Side-chain replacements in a nanobody designed against an Enterococcus DUF1659 protein

The target is a DUF1659 domain-containing protein from Enterococcus, possibly a single domain of it, with this sequence: MIQKLGTKLQVQIEQAGEDKQKKVNFQNVIDNPPEADVVKLGEIMAELSQPGSSLDSVIMTVQSRITKEVE

The binder is a nanobody (VHH), and its starting sequence is: EVQLVESGGGVVQPGRSLRLSCAASGFTISDYSMHWVRQAPGKGLEWIGYISSYGVAFYNPSLKSLVTISRDDSTNTLYLQMNSLRAEDTAIYYCAKEQKPGYGVFKGIGSLYWGKGTLVTVSS

Here is the predicted structure of the unmutated complex.
Amino acid sequence: MIQKLGTKLQVQIEQAGEDKQKKVNFQNVIDNPPEADVVKLGEIMAELSQPGSSLDSVIMTVQSRITKEVE
Amino acid sequence: EVQLVESGGGVVQPGRSLRLSCAASGFTISDYSMHWVRQAPGKGLEWIGYISSYGVAFYNPSLKSLVTISRDDSTNTLYLQMNSLRAEDTAIYYCAKEQKPGYGVFKGIGSLYWGKGTLVTVSS
């Protein structure tokens, strides 16, 4: 039996003049969010960052519990 | 003609709740991503969140305010529910429409079509 426990997103942002990426975390995201919504969220976060920032990617983490079947 | 009219603002005591409405006309609200943005006195714009055409809402993770975005497609109205209001929530609140329907590329807060705003003052 597979039980979904949750979905999290981490937006990876390239910042102009910075060596390291900015990371923005989202907890308790709905299951199976539409890819277009996830990309748009990432674009919004990049736009709200320093001028010259751009979206690199969004990491989606899905956690599930797998238990042995009974019956 | 596209119009966005916010309402429900006013003076409220800290700790209270308030629901803002954004009545939309000239377009079907469920076809667009819709945003809430605010501007406190003497401060820059602060993005609150958006609700996509799929009805999925996302919120600014840096925002400490307790907010929920929803919409009623039958009345073509966007809502912002605010709970446990604090003095720092005092601002003009705007609803805003993306220029293109569906998943058009986001080109910054300044590119949105803005409503008139409604003032919320949290004061004892």

Numbering runs sequentially along each chain and follows no antibody scheme. The site centres on a target helix that presents charged residues (D37, K40, E43, E47) alongside hydrophobic ones (L41, I44, M45, L48). The target's loop residues V29, I30, P33 and P34 and strand residues L9, V24, N25 and F26 extend this surface. All structures and binding effects described here come from computation, and none is an experimental measurement. Each trial alters the best design so far, called the current lead, and is judged against it.

The first trial makes the replacement Y103R in the binder's CDR3, where the tyrosine rests against target A36. The change is predicted to be harmless but no help, and the starting design remains the current lead. Arginine keeps the A36 contact, which suggests that a long side chain can stand in for the ring in this setting.

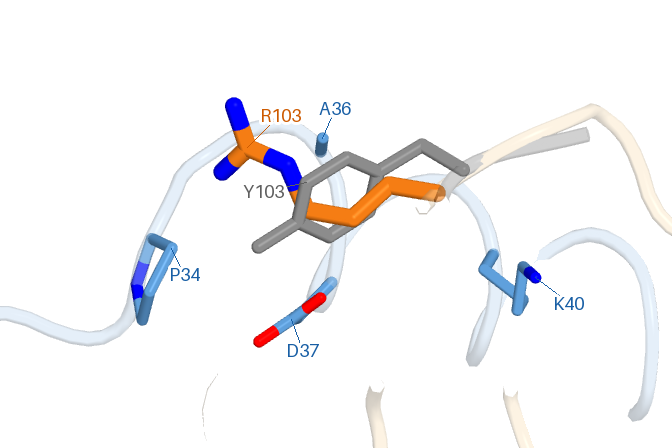
Y103R is shown near target P34, A36, D37 and K40, with the old side chain in gray, the new one in orange and target residues in blue. In every panel, a dashed line is a polar contact in that particular model; a bond that most other predictions lack is treated as absent in the text.

Trial 2 tests E98W in CDR3, where the glutamate lies against target K40 and forms a salt bridge with it. The variant is expected to be a weaker binder and is set aside. The tryptophan cannot be placed reliably, but a neutral side chain cannot pair with the lysine's charge, so the lost salt bridge is a likely cost.

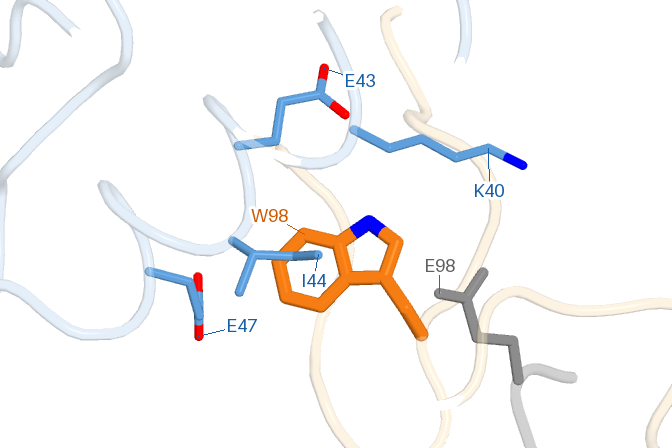
E98W is shown with target K40, E43, I44 and E47.

In trial 3, Y54S replaces a CDR2 tyrosine that leans on target P34. The result is far superior by the score and becomes the current lead. The serine forms a hydrogen bond with target D37, and binder Y103 now also touches and hydrogen-bonds to that aspartate, while binder E98 loses its packing against target K40. A short side chain probably puts its hydroxyl where the carboxylate can accept a bond, which the longer tyrosine does not.

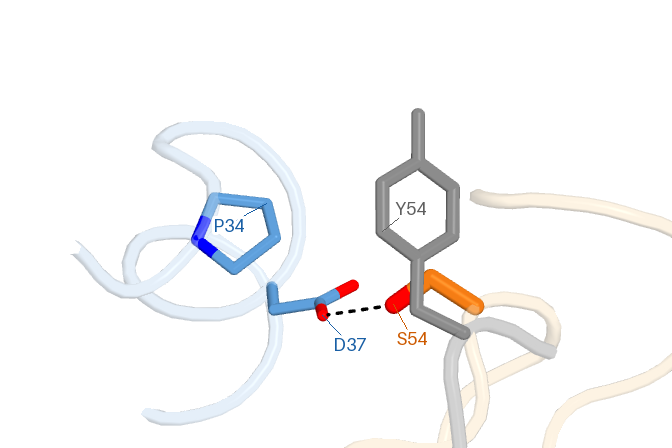
Y54S is shown beside target P34 and D37.

Trial 4 introduces F58M in CDR2, where the phenylalanine contacts target D37 and L41. This is predicted to destabilize the complex greatly, and phenylalanine stays. The methionine's position is uncertain, so the explanation is tentative: a flexible chain may be a poor substitute for a broad, rigid ring against the helix.

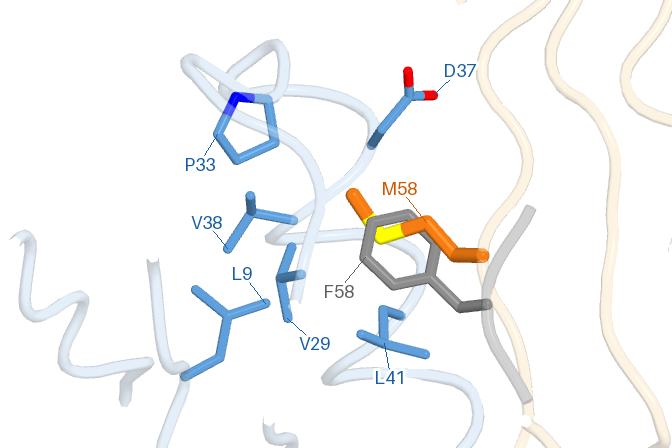
F58M is shown among target L9, V29, P33, D37, V38 and L41.

Trial 5 makes V56T at a CDR2 valine that touches I30 and P34 in the target loop. The replacement is predicted to be helpful and is carried forward. Threonine keeps the I30 contact and lies against target D37, forming a hydrogen bond with it, while binder F58 gains a contact with target L9. The benefit may come from adding a hydroxyl while preserving the branched shape of valine.

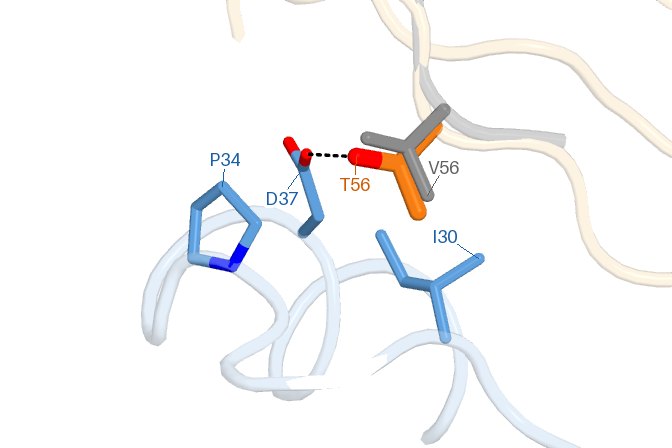
V56T is shown with target I30, P34 and D37.

In trial 6, F106M alters a CDR3 phenylalanine that spans target I44, E47 and L48. By the model this variant is less likely to bind, and it is not kept. Methionine reaches I44 and E47 but no longer L48. A new hydrogen bond from the backbone of binder G108 to target E47 apparently does not make up for the reduced hydrophobic cover.

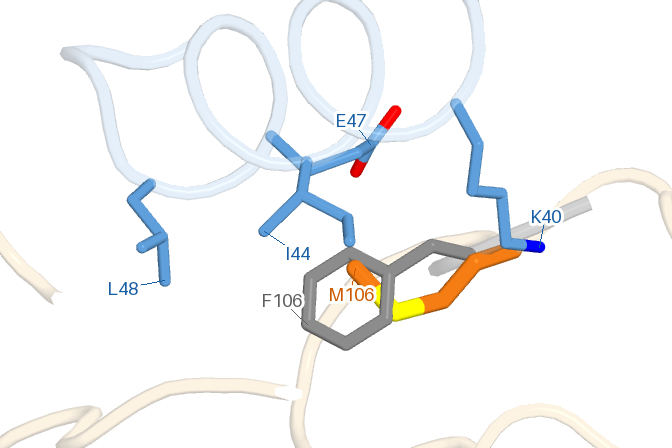
F106M is shown against target K40, I44, E47 and L48.

Trial 7 tests V105D at a CDR3 valine that only grazes target K40. The variant is expected to be a stronger binder and becomes the current lead. Aspartate also makes little contact with K40, but its neighbours change partners. Binder Y103 leaves target D37, packs against and hydrogen-bonds to target E43, and takes over from binder G104 in making a backbone hydrogen bond to K40. The gain may reflect this rearrangement, or a longer-range attraction between the new negative charge and the lysine.

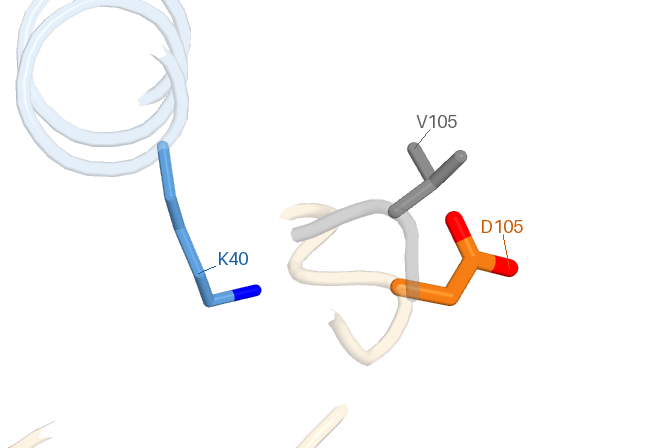
V105D is shown near target K40.

Trial 8 applies T56V to the CDR2 threonine, which touches target I30 and D37 and hydrogen-bonds to the latter. The two designs are about equal by the score, so threonine is retained. Valine gives up D37 and contacts target I30 and P34. Read together with trial 5, this suggests that the advantage of threonine depends on the rest of the design, which now includes D105, although the contacts do not show why.

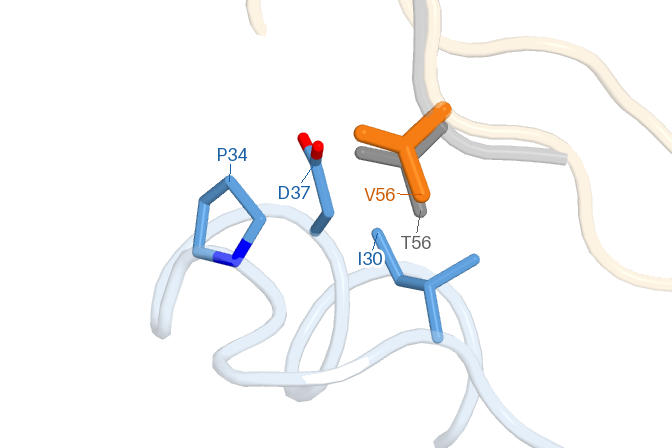
T56V is shown with target I30, P34 and D37.

In trial 9, S33G removes the side chain of a CDR1 serine that is in marginal contact with target K40. The replacement is predicted to be very harmful and is dropped. Glycine has no lasting contact with the target. Binder Y103 returns to target D37, losing its hydrogen bonds to K40 and E43, and the backbone bond to K40 passes back to binder G104. Binder S52 also stops packing against D37. The serine may therefore support the neighbouring loops in a way that flexible glycine cannot.

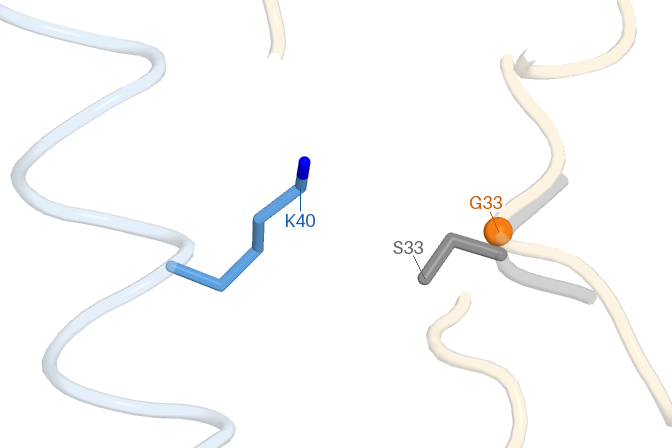
S33G is shown beside target K40.

Trial 10 makes F58N in CDR2, where the ring now lies against target L9, V29, D37 and L41. The variant is far inferior by the score, and the current lead stands. Asparagine retains only L41, and other contacts shift: binder W47 trades target L48 for L41, and binder S52 loses its hydrogen bond to D37. A small polar amide seems ill suited to this mostly hydrophobic patch, and the methionine result implies that hydrophobicity alone is not enough either.

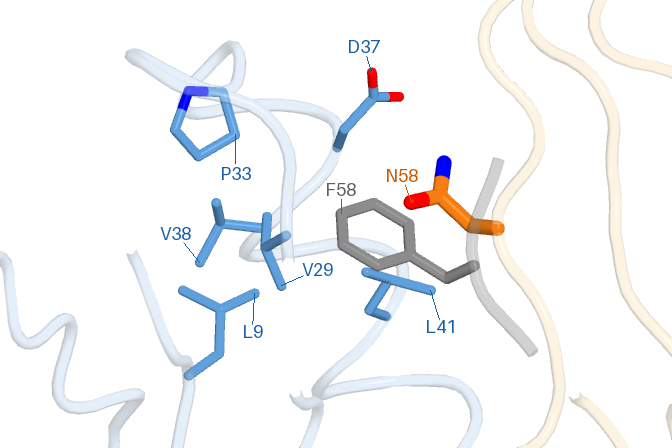
F58N is shown among target L9, V29, P33, D37, V38 and L41.

Trial 11 introduces K107Y at a CDR3 lysine that just brushes target E47. The change is predicted to destabilize the complex, so lysine stays. Tyrosine is similarly peripheral, but binder F106 loses target L48, binder Y103 loses its backbone bond to target K40 and its packing against E43, and binder D105 comes close to the like charge of E43. The lysine plausibly offsets these acidic surroundings and helps to position CDR3.

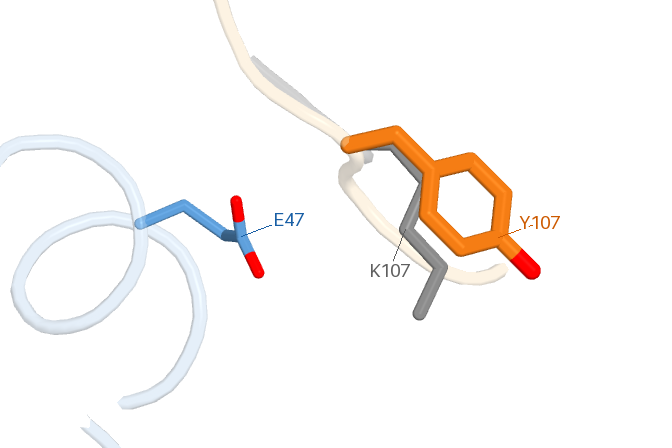
K107Y is shown near target E47.

In trial 12, S52Y replaces a CDR2 serine that sits against target D37 and hydrogen-bonds to it. A weaker binder is expected, and the variant is discarded. Tyrosine finds no stable partner on the target, binder T56 loses its hold on D37, and binder F58 loses target L9, although binder Y103 regains D37. As at position 54, a tyrosine appears too long to offer its hydroxyl to this aspartate.

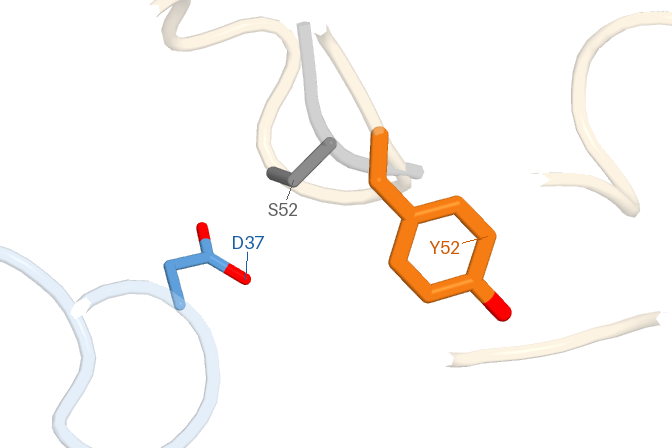
S52Y is shown beside target D37.

Trial 13 tests Y103D in CDR3. The tyrosine now contacts target A36, K40 and E43, with a hydrogen bond to E43 and another from its backbone to K40. By the model the variant is much less likely to bind, and tyrosine is kept. Aspartate loses these contacts and sits near the negative charge of target D37. Since arginine is tolerated here in the starting design, the likely problem is charge repulsion combined with a short side chain, more than the absence of a ring.

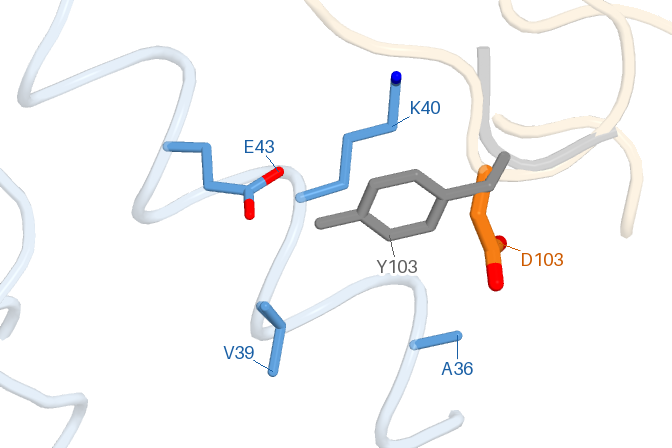
Y103D is shown with target A36, V39, K40 and E43.

Trial 14 makes I109W at a CDR3 isoleucine that touches target L48. The replacement is predicted to stabilize the complex and joins the current lead. Tryptophan contacts the same leucine, so no new partner explains the gain. Its larger surface may simply bury that hydrophobic residue more fully.

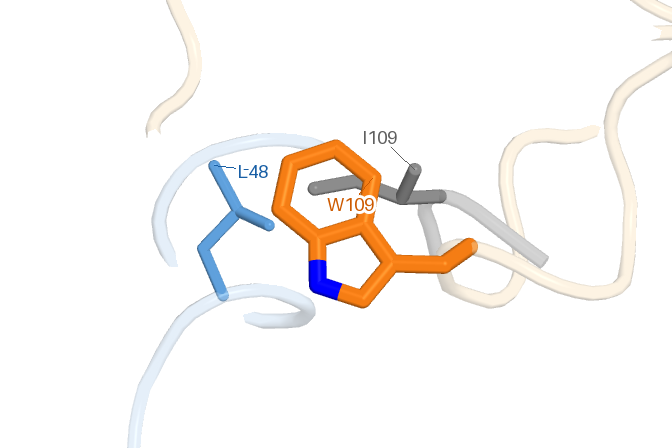
I109W is shown against target L48.

In trial 15, F106Y adds a hydroxyl to the CDR3 ring that covers target I44, E47 and L48. This design is inferior by the score and is not adopted. Tyrosine keeps I44 and E47 but loses L48, while binder F58 picks up target V29. Methionine at position 106 also loses L48, which suggests that phenylalanine is favored for its ability to bridge I44 and L48.

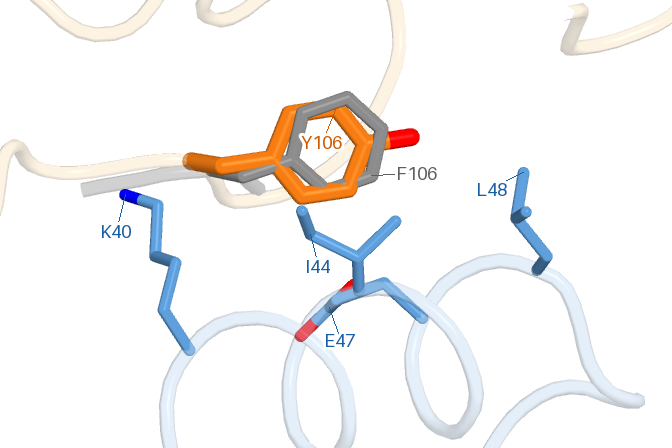
F106Y is shown against target K40, I44, E47 and L48.

Trial 16 applies Y50F in CDR2, where the tyrosine lies across target K40, L41 and I44 and hydrogen-bonds to the backbone of D37. The change is predicted to be neutral, and the current lead keeps tyrosine. Phenylalanine preserves the packing without the hydrogen bond, and binder F58 gains target V29. The ring thus seems to matter more than its hydroxyl.

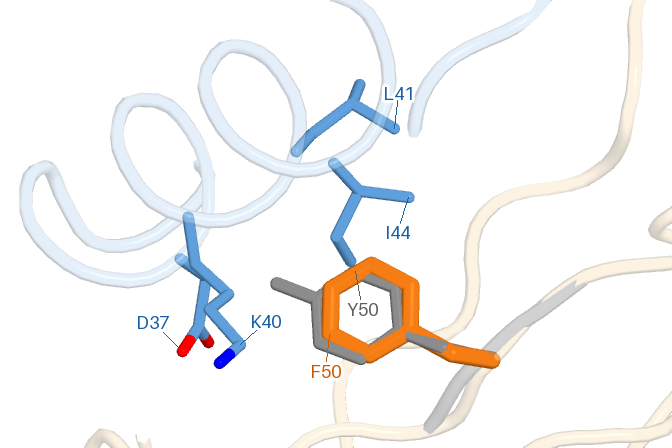
Y50F is shown with target D37, K40, L41 and I44.

The best design of the series is that of trial 14, which carries Y54S, V56T, V105D and I109W. It is far superior to the start by the score, and its interface is predicted with confidence. Its sequence is: EVQLVESGGGVVQPGRSLRLSCAASGFTISDYSMHWVRQAPGKGLEWIGYISSSGTAFYNPSLKSLVTISRDDSTNTLYLQMNSLRAEDTAIYYCAKEQKPGYGDFKGWGSLYWGKGTLVTVSS

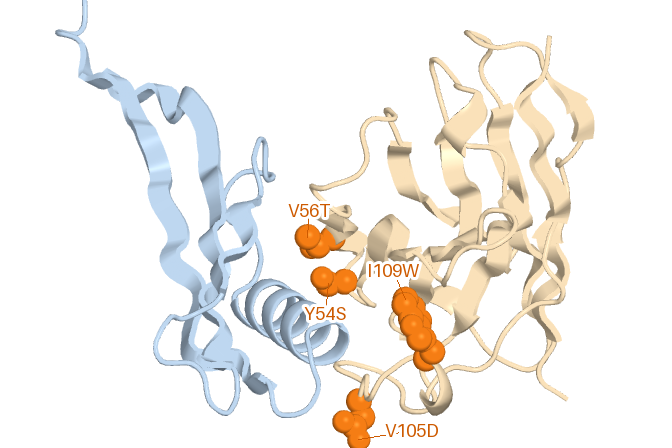
The whole final complex is shown with the target in pale blue, the binder in pale orange and the side chains that differ from the start as orange spheres.

The predictions favor a binder that covers the hydrophobic face of the target helix with aromatic rings. Binder position 50 accepts tyrosine or phenylalanine over target L41 and I44. Phenylalanine is preferred at binder position 58, against target L9 and L41, and at position 106, across target I44 and L48, while tryptophan is preferred to isoleucine at position 109. Binder H35 and W47 also meet the helix and binder P61 meets the target strand, but these positions are untested.

Around the target's charges, the predictions favor small hydroxyl-bearing residues facing D37: serine at binder positions 52 and 54 and, less decisively, threonine at 56. They also favor binder E98 paired with target K40, tyrosine or perhaps arginine at binder position 103, and binder S33, D105 and K107, which matter despite little direct contact. The binder changes they disfavor are tyrosine at 52 or 54, aspartate at 103, glycine at 33, an aromatic residue in place of the charge at 98 or 107, and a more flexible or more polar substitute for the phenylalanine at 58 or 106.